The target is a DUF4352 domain-containing protein from Streptomyces.

Target sequence: MKPPEPAVQTGVTIAATKTAFKPGILHDGGVFTSVQVTVTNNGDEKISINPLYFAITDTDESRHTAKLGEDKSQMDTTDLAPGENITGVITGEGSFTPKYVTYIDGLFGADVRGNVS

Starting antibody Fv, numbered sequentially along each chain: VH: EVQLVESGGGLVQPGGSLRLSCAASGFTLSDFDMSWVRQAPGKGLEWVANIEAKNGNTYYLDSLKGRFTISRDNAKNSLYLQMNSLRAEDTAVYYCARILAPKIYIFTPWGQGTLVTVSS VL: DIQMTQSPSSLSASVGDRVTITCRASQGIRILAAWYQQKPGKAPKLLLYAASDLASGVPSRFSGSGSGTDFTLTISSLQPEDFATYYCQQALELPVTFGQGTKVEIK

Computed backbone of the complex, before any changes:
Amino acid sequence: MKPPEPAVQTGVTIAATKTAFKPGILHDGGVFTSVQVTVTNNGDEKISINPLYFAITDTDESRHTAKLGEDKSQMDTTDLAPGENITGVITGEGSFTPKYVTYIDGLFGADVRGNVS
Amino acid sequence: EVQLVESGGGLVQPGGSLRLSCAASGFTLSDFDMSWVRQAPGKGLEWVANIEAKNGNTYYLDSLKGRFTISRDNAKNSLYLQMNSLRAEDTAVYYCARILAPKIYIFTPWGQGTLVTVSS
Amino acid sequence: DIQMTQSPSSLSASVGDRVTITCRASQGIRILAAWYQQKPGKAPKLLLYAASDLASGVPSRFSGSGSGTDFTLTISSLQPEDFATYYCQQALELPVTFGQGTKVEIK
């Protein structure tokens, strides 16, 4: 079986934790699954953070793109300087069991993953 | 239902002024960044201005700075575009639009538009 | 400023055809591309955002793909109500910029 990708440090790390969906003021019904995500920039260049750069893969290997405006703690859109971290929520539509979160950064050419604990 | 309705368009001579209004219903306008986008007859879409929900910061297409002012009145749930020193090239349908999320410049919904004609 | 170059400018197609429209950004915009549909005399309507995410109420025959600089909109089986002008847009930075549009006409 293919092993999980190695945990080689690329300067950016993703920590992810299952969390309750907490509807924000703009929420208007529906079912959502939330994951708290912490991104740490251990590299020497700033990186761009945008909630749309994240996706949640569930235990059935289905990919859920980030839904905006739903969770009150939604990940901010900002830059993250070297040595900084940021925490925010990524939310997918529907009810599912999250397995890992992927951060898509075209500058590195490869995705960065964090398993959901 | 979420709706945006523009008004205030019309015929105006070069050098004149016009104030466009956009009434929002079905959502609280002050919770969202808002935009004006225009379309000259038979032409494509051109961004005009944004106003941010949180801090009220405004941004304009460079060629329009000093002539156009975006503003809002939260009590009336309305967005405005004050247009001064109008020129023939400002002739367009003007749409107001809601921005999907802060710094994510995706527009939904749009109003129906209001026509501004700048002509002698 | 980021320029969006759309191709083709117009096309003629029959009901049931597969239609592909492309858009190229002058610099990388990651996945921050959106597509709008505009019918004559109407406002634009959001079809897709983040390159491939369907807006609410948009039929599944619409799909999008791409990242970086090259993006596509595909209509898998063209319907009579799909005859319209389509615009791509970069959503990364100000000034917001749009492609020049693609008019889809019935053959």

Every structure here was modelled, and every gain, loss or tie is a computed estimate rather than a measurement.

The first trial combined VH K103G with VL E93S and came out far behind the starting design in the prediction. VH K103 had rested against target T77, while VL E93 had made no consistent contact. The variant could not be placed reliably on the target. Glycine removes the side chain and loosens the backbone, which may have unsettled CDR-H3, although neither mutation was tested alone.

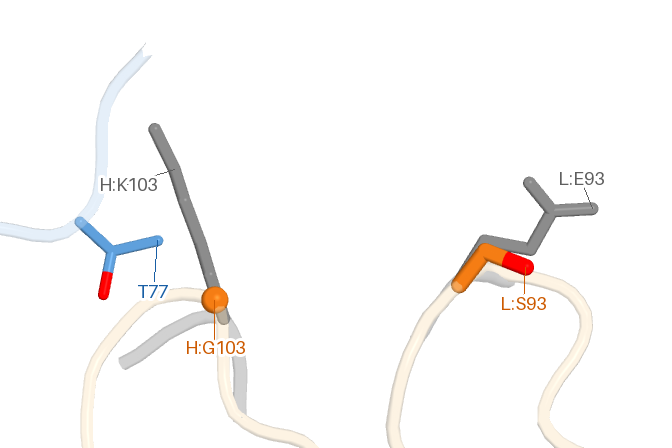
VH K103G and VL E93S with target T77, showing old side chains in gray, new ones in orange and target residues in blue. These views use one predicted model apiece and draw its polar contacts as dashes; the text counts only contacts that most of the models share.

Trial 2, VH L100R with VL R30Y, also fell far behind. VH L100 had lain against target L68, and VL R30 had met target Y53 and formed a salt bridge with target D105. No dependable binding mode emerged. Putting a charge beside a leucine and removing one from beside an aspartate could each have been costly.

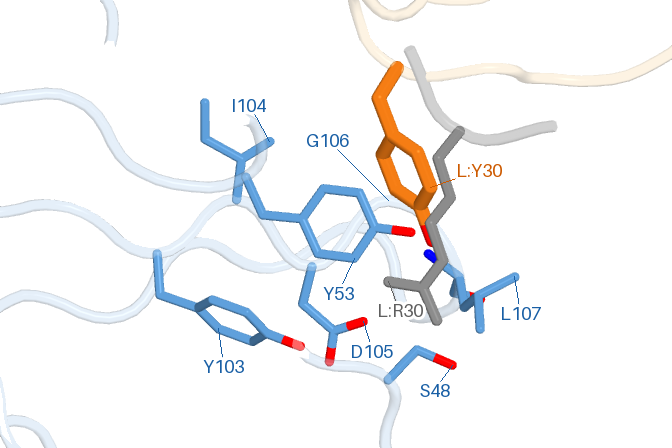
VL R30Y with nearby target residues, including Y53, I104, D105 and G106.

VL I31V and VL D53N, in trial 3, came out ahead in the prediction and became the current lead. VL residue 31 only grazed target L52, before and after. VL D53 had touched and hydrogen-bonded to target T65, and the asparagine kept that bond while adding one to the backbone of target A66. An amide can donate a hydrogen bond where a carboxylate cannot, making D53N the likelier contributor. Nearby, VL Y49 gained packing and a hydrogen bond to the backbone at target L68, and the VL L54 backbone bonded to target K67.

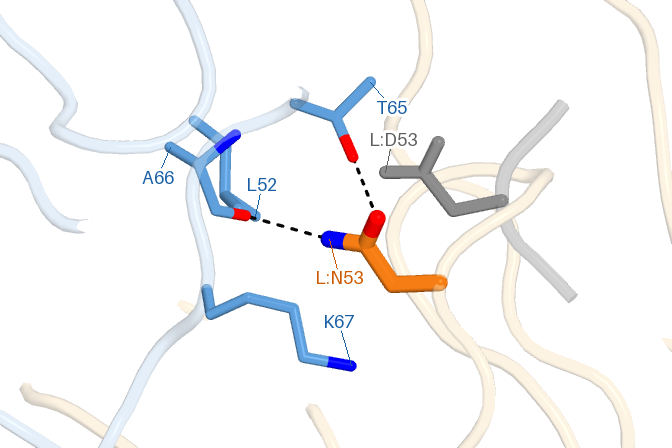
VL D53N with target L52, T65, A66 and K67.

Trial 4 introduced VL R30F and VL L92F, which finished behind the current lead. Besides its salt bridge to target D105, VL R30 had contacted target Y53 and G106 and hydrogen-bonded to the backbone of target I104 and D105. Phenylalanine instead lay against target G106, L107 and F108, while VL residue 92 stayed marginal to target Y53. The new hydrophobic contact apparently did not repay the lost polar bonds.

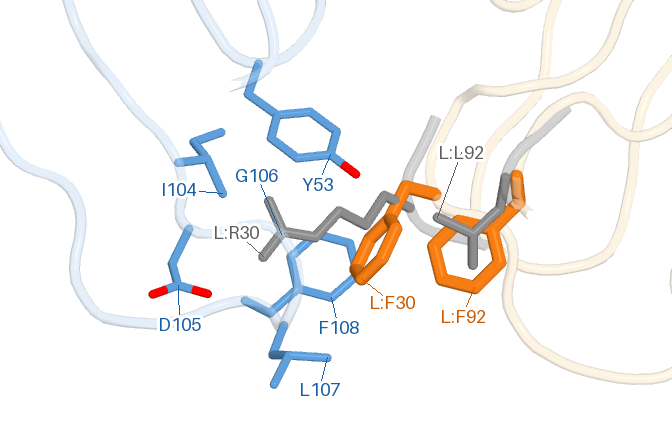
VL R30F and VL L92F with target Y53 and the stretch from I104 to F108.

With VH L100I and VH I104Y, trial 5 dropped far behind. VH L100 had contacted target L68, and VH I104 had nestled among target N50, P51, L52 and L68. The variant had no trustworthy placement. Tyrosine may have been too large for that niche, or the altered branching at VH 100 may have disturbed the loop.

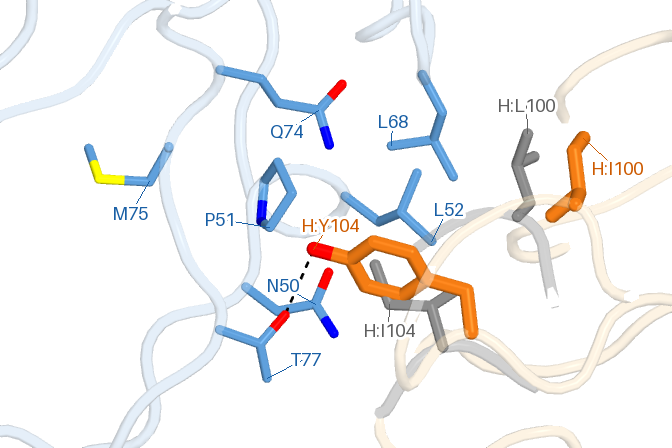
VH I104Y and VH L100I with target residues including N50, P51, L52 and L68.

Trial 6 paired VL Y49H with VL S52W, and the prediction put it far behind. VL Y49, a framework residue, had covered target L52 and L68 and hydrogen-bonded to the latter's backbone, whereas VL S52 had only brushed target T65. The modelled arrangement became uncertain. Histidine is shorter and more polar than tyrosine, and tryptophan could have crowded the interface edge.

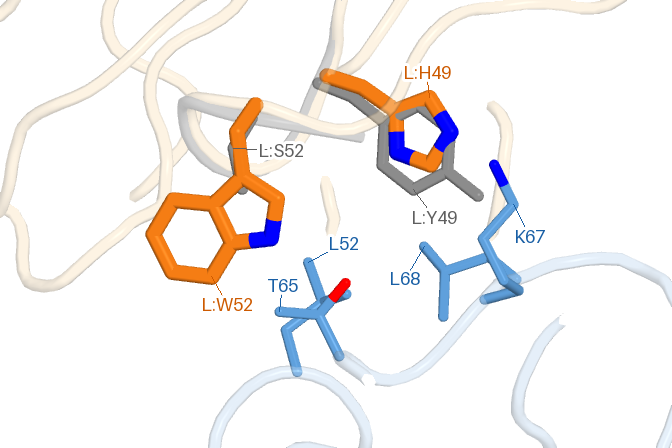
VL Y49H and VL S52W laid onto the earlier design's pose, with target L52, T65, K67 and L68.

VH I104L and VL R30M left trial 7 far behind as well, with no convincing complex. Leucine matches isoleucine in size but branches differently, so it may have fitted poorly among target N50, P51, L52 and L68. Methionine keeps much of arginine's reach but could not reproduce its bonds to target I104 and D105.

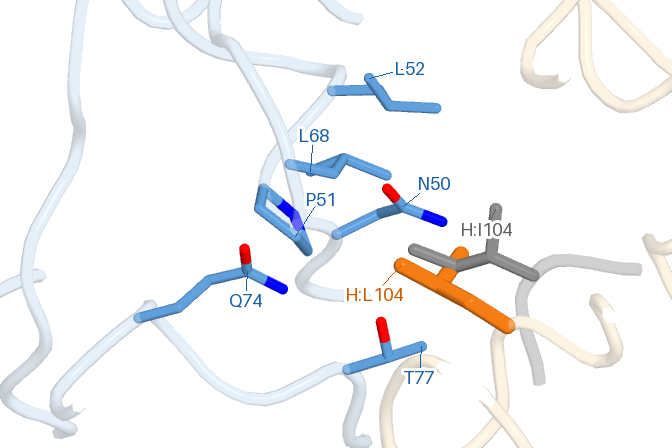
VH I104L with target N50, P51, L52, L68, Q74 and T77.

In trial 8, VH A101L with VL N53S came out far behind. VH A101 had only skimmed target L68 and Q74, and leucine made fuller contact with target L68. The serine, however, lost asparagine's hydrogen bonds to target T65 and A66, probably because it was too short. Extra hydrophobic contact did not rescue a design lacking those bonds.

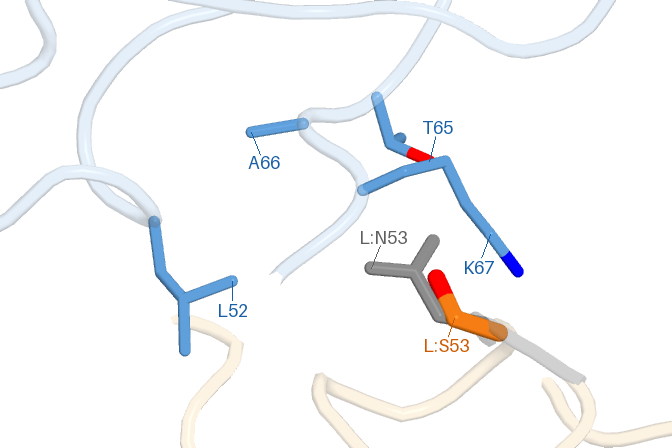
VL N53S with target L52, T65, A66 and K67.

The prediction for trial 9, VH K103R plus VL N53L, was again far behind the current lead. Arginine preserved the charge of the lysine that had touched target T77, but leucine had no polar group to offer target T65 or A66. No reliable interface was modelled. The result fitted a need for hydrogen bonding at VL 53, though the bulkier arginine may also have mattered.

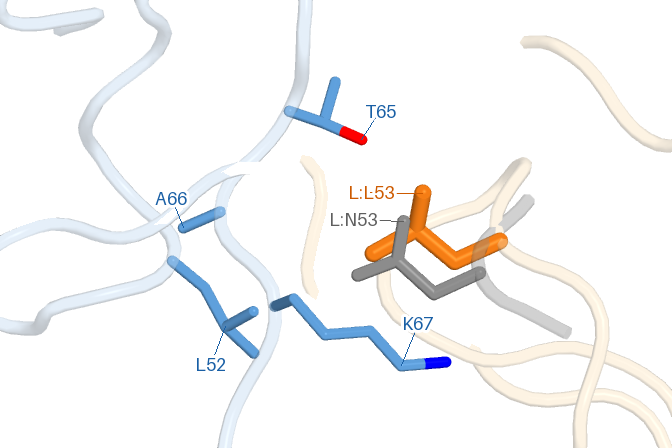
VL N53L with target L52, T65, A66 and K67.

Trial 10 made VH P102E and VL V31I and landed far behind, without a settled binding mode. The VH P102 backbone had hydrogen-bonded to target T77, and VL V31 had been peripheral to target L52. Since the starting design had accommodated isoleucine at VL 31, suspicion fell mainly on losing the proline, whose ring may have held CDR-H3 in shape.

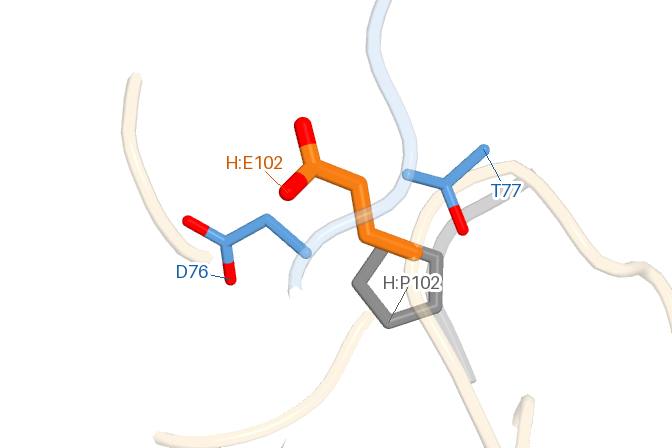
VH P102E with target D76 and T77.

VH L100W with VL Y49F, trial 11, also came out far behind. Both original residues had contacted target L68, and the variant's position on the target was left unresolved. Phenylalanine keeps the ring but lacks the hydroxyl that presumably bonded to the target L68 backbone, while tryptophan adds considerable bulk in the same area.

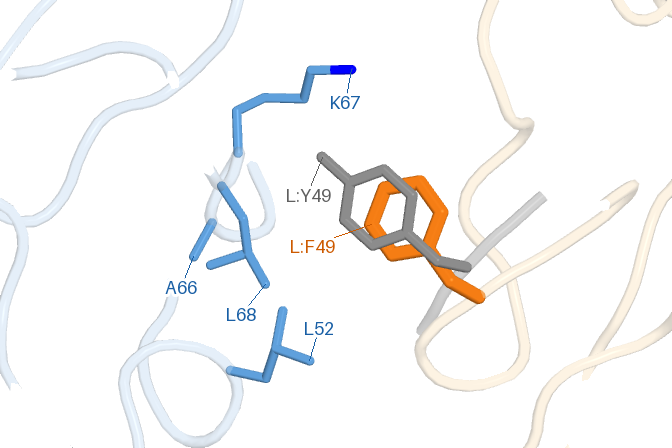
VL Y49F with target L52, A66, K67 and L68.

Trial 12, VH F32S with VL L54F, came out about level and was not carried forward. VH F32 had leaned on target I25 and L26, and serine kept only a faint contact with target L26. VL residue 54 retained its bond to target K67, which ran through the binder's backbone. Either the VH F32 contact mattered little, or the new phenylalanine offset its loss.

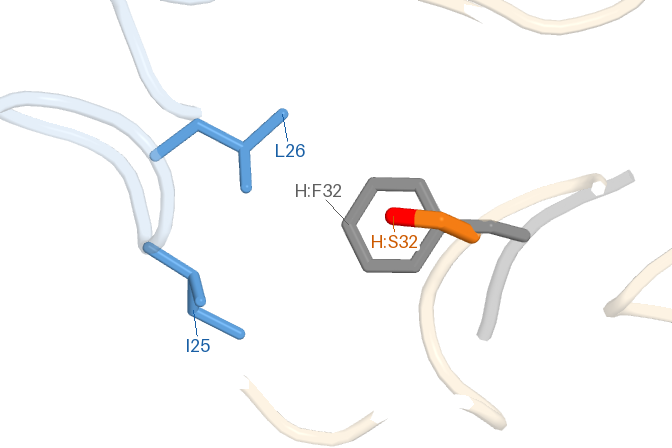
VH F32S with target I25 and L26.

VH F32Y and VL Y49L put trial 13 behind in the prediction. The new tyrosine touched target L26 but no longer target I25. The leucine kept target L52 but gave up both the packing and the hydrogen bond at target L68. VL N53 also lost its bonds to target T65 and A66, merely resting against the former, which suggested that VL Y49 helped position its neighbor.

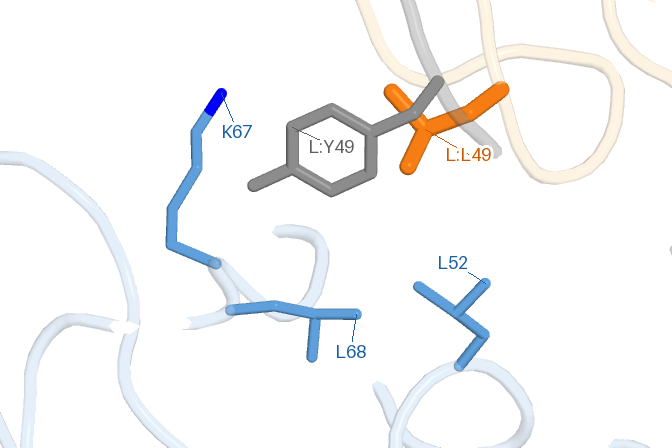
VL Y49L with target L52, K67 and L68.

Trial 14 combined VH T108D with VL A33V, came out ahead and took over as the current lead. Neither position made a lasting target contact before or after, but VH A101 now sat more closely against target L68. The mutations may have adjusted the loops indirectly, though the contacts did not show how, or which one mattered.

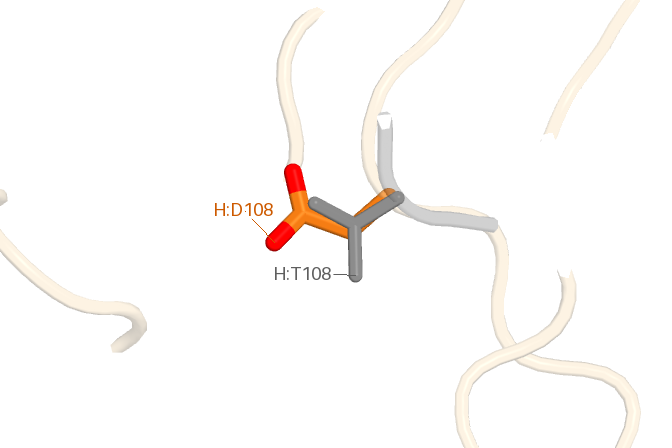
VH T108D, with no target residue close enough to be drawn.

Against this lead, trial 15's VH L100S and VH I104F fell far behind and gave no credible placement. VH L100 had by then only glancing contacts with target L26 and L68, whereas VH I104 still sat among target N50, P51, L52 and L68. An aromatic ring may again have overfilled that site, or the leucine may have been supporting the loop.

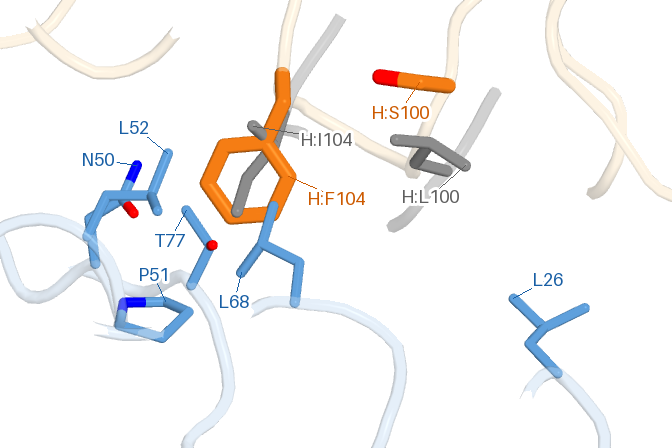
VH I104F and VH L100S with target L26, N50, P51, L52, L68 and T77.

Trial 16, VH I106T with VL L54D, came out behind. VH I106 had lightly touched target L52 and L68, and threonine made no persistent contact. The backbone bond from VL 54 to target K67 survived. With so little changed at the interface, the cost may have come from making two hydrophobic positions polar.

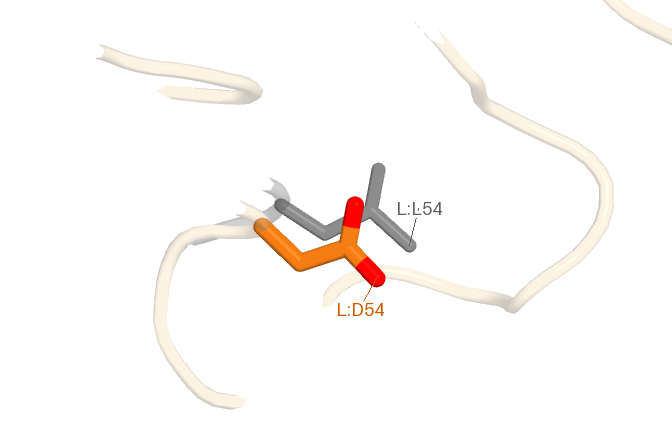
VL L54D, with no target residue close enough to be drawn.

The best design overall was that of trial 14, carrying VH T108D and VL I31V, A33V and D53N. It came out far ahead of the start in the prediction, with moderate confidence in its modelled interface.

Final sequence: VH: EVQLVESGGGLVQPGGSLRLSCAASGFTLSDFDMSWVRQAPGKGLEWVANIEAKNGNTYYLDSLKGRFTISRDNAKNSLYLQMNSLRAEDTAVYYCARILAPKIYIFDPWGQGTLVTVSS VL: DIQMTQSPSSLSASVGDRVTITCRASQGIRVLVAWYQQKPGKAPKLLLYAASNLASGVPSRFSGSGSGTDFTLTISSLQPEDFATYYCQQALELPVTFGQGTKVEIK

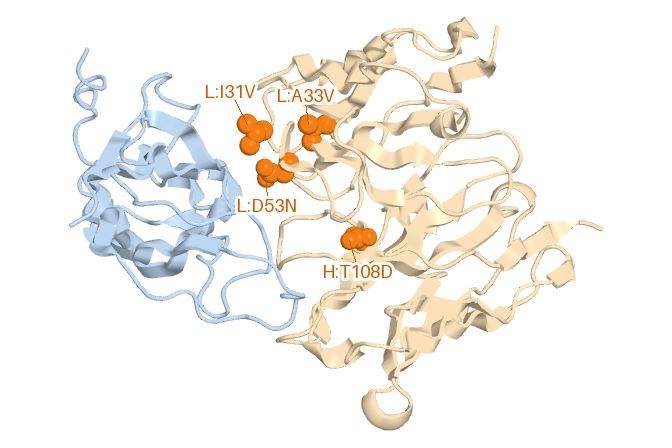
The final complex, with the target in pale blue, the binder in pale orange and side chains that differ from the start as orange spheres.

The predictions favored hydrophobic cover over target L52 and L68, bordered by well-placed hydrogen bonds. Isoleucine at VH 104, tyrosine at VL 49 and the small VH A101 and VL A50 supplied that cover, with VL L32 spanning target L52 and Y53. Along target T65 to L68, the preferred arrangement was an asparagine amide at VL 53, the tyrosine at VL 49 and a backbone bond from VL 54. Arginine was favored at VL 30, where it finally contacted target Y53 and the target I104 backbone, although its earlier salt bridge was no longer evident. VH D31 and F32 met the target I25 and L26 edge, where VH 32 appeared more forgiving.

The predictions argued for keeping VH L100, P102, K103 and I104, and against aromatic bulk at VH 100 or 104, shorter or nonpolar side chains at VL 53, and replacing VL Y49 or R30. Because every trial changed two residues, these preferences remained inferences. Both predicted gains came from modest substitutions that left the central hydrophobic residues in place.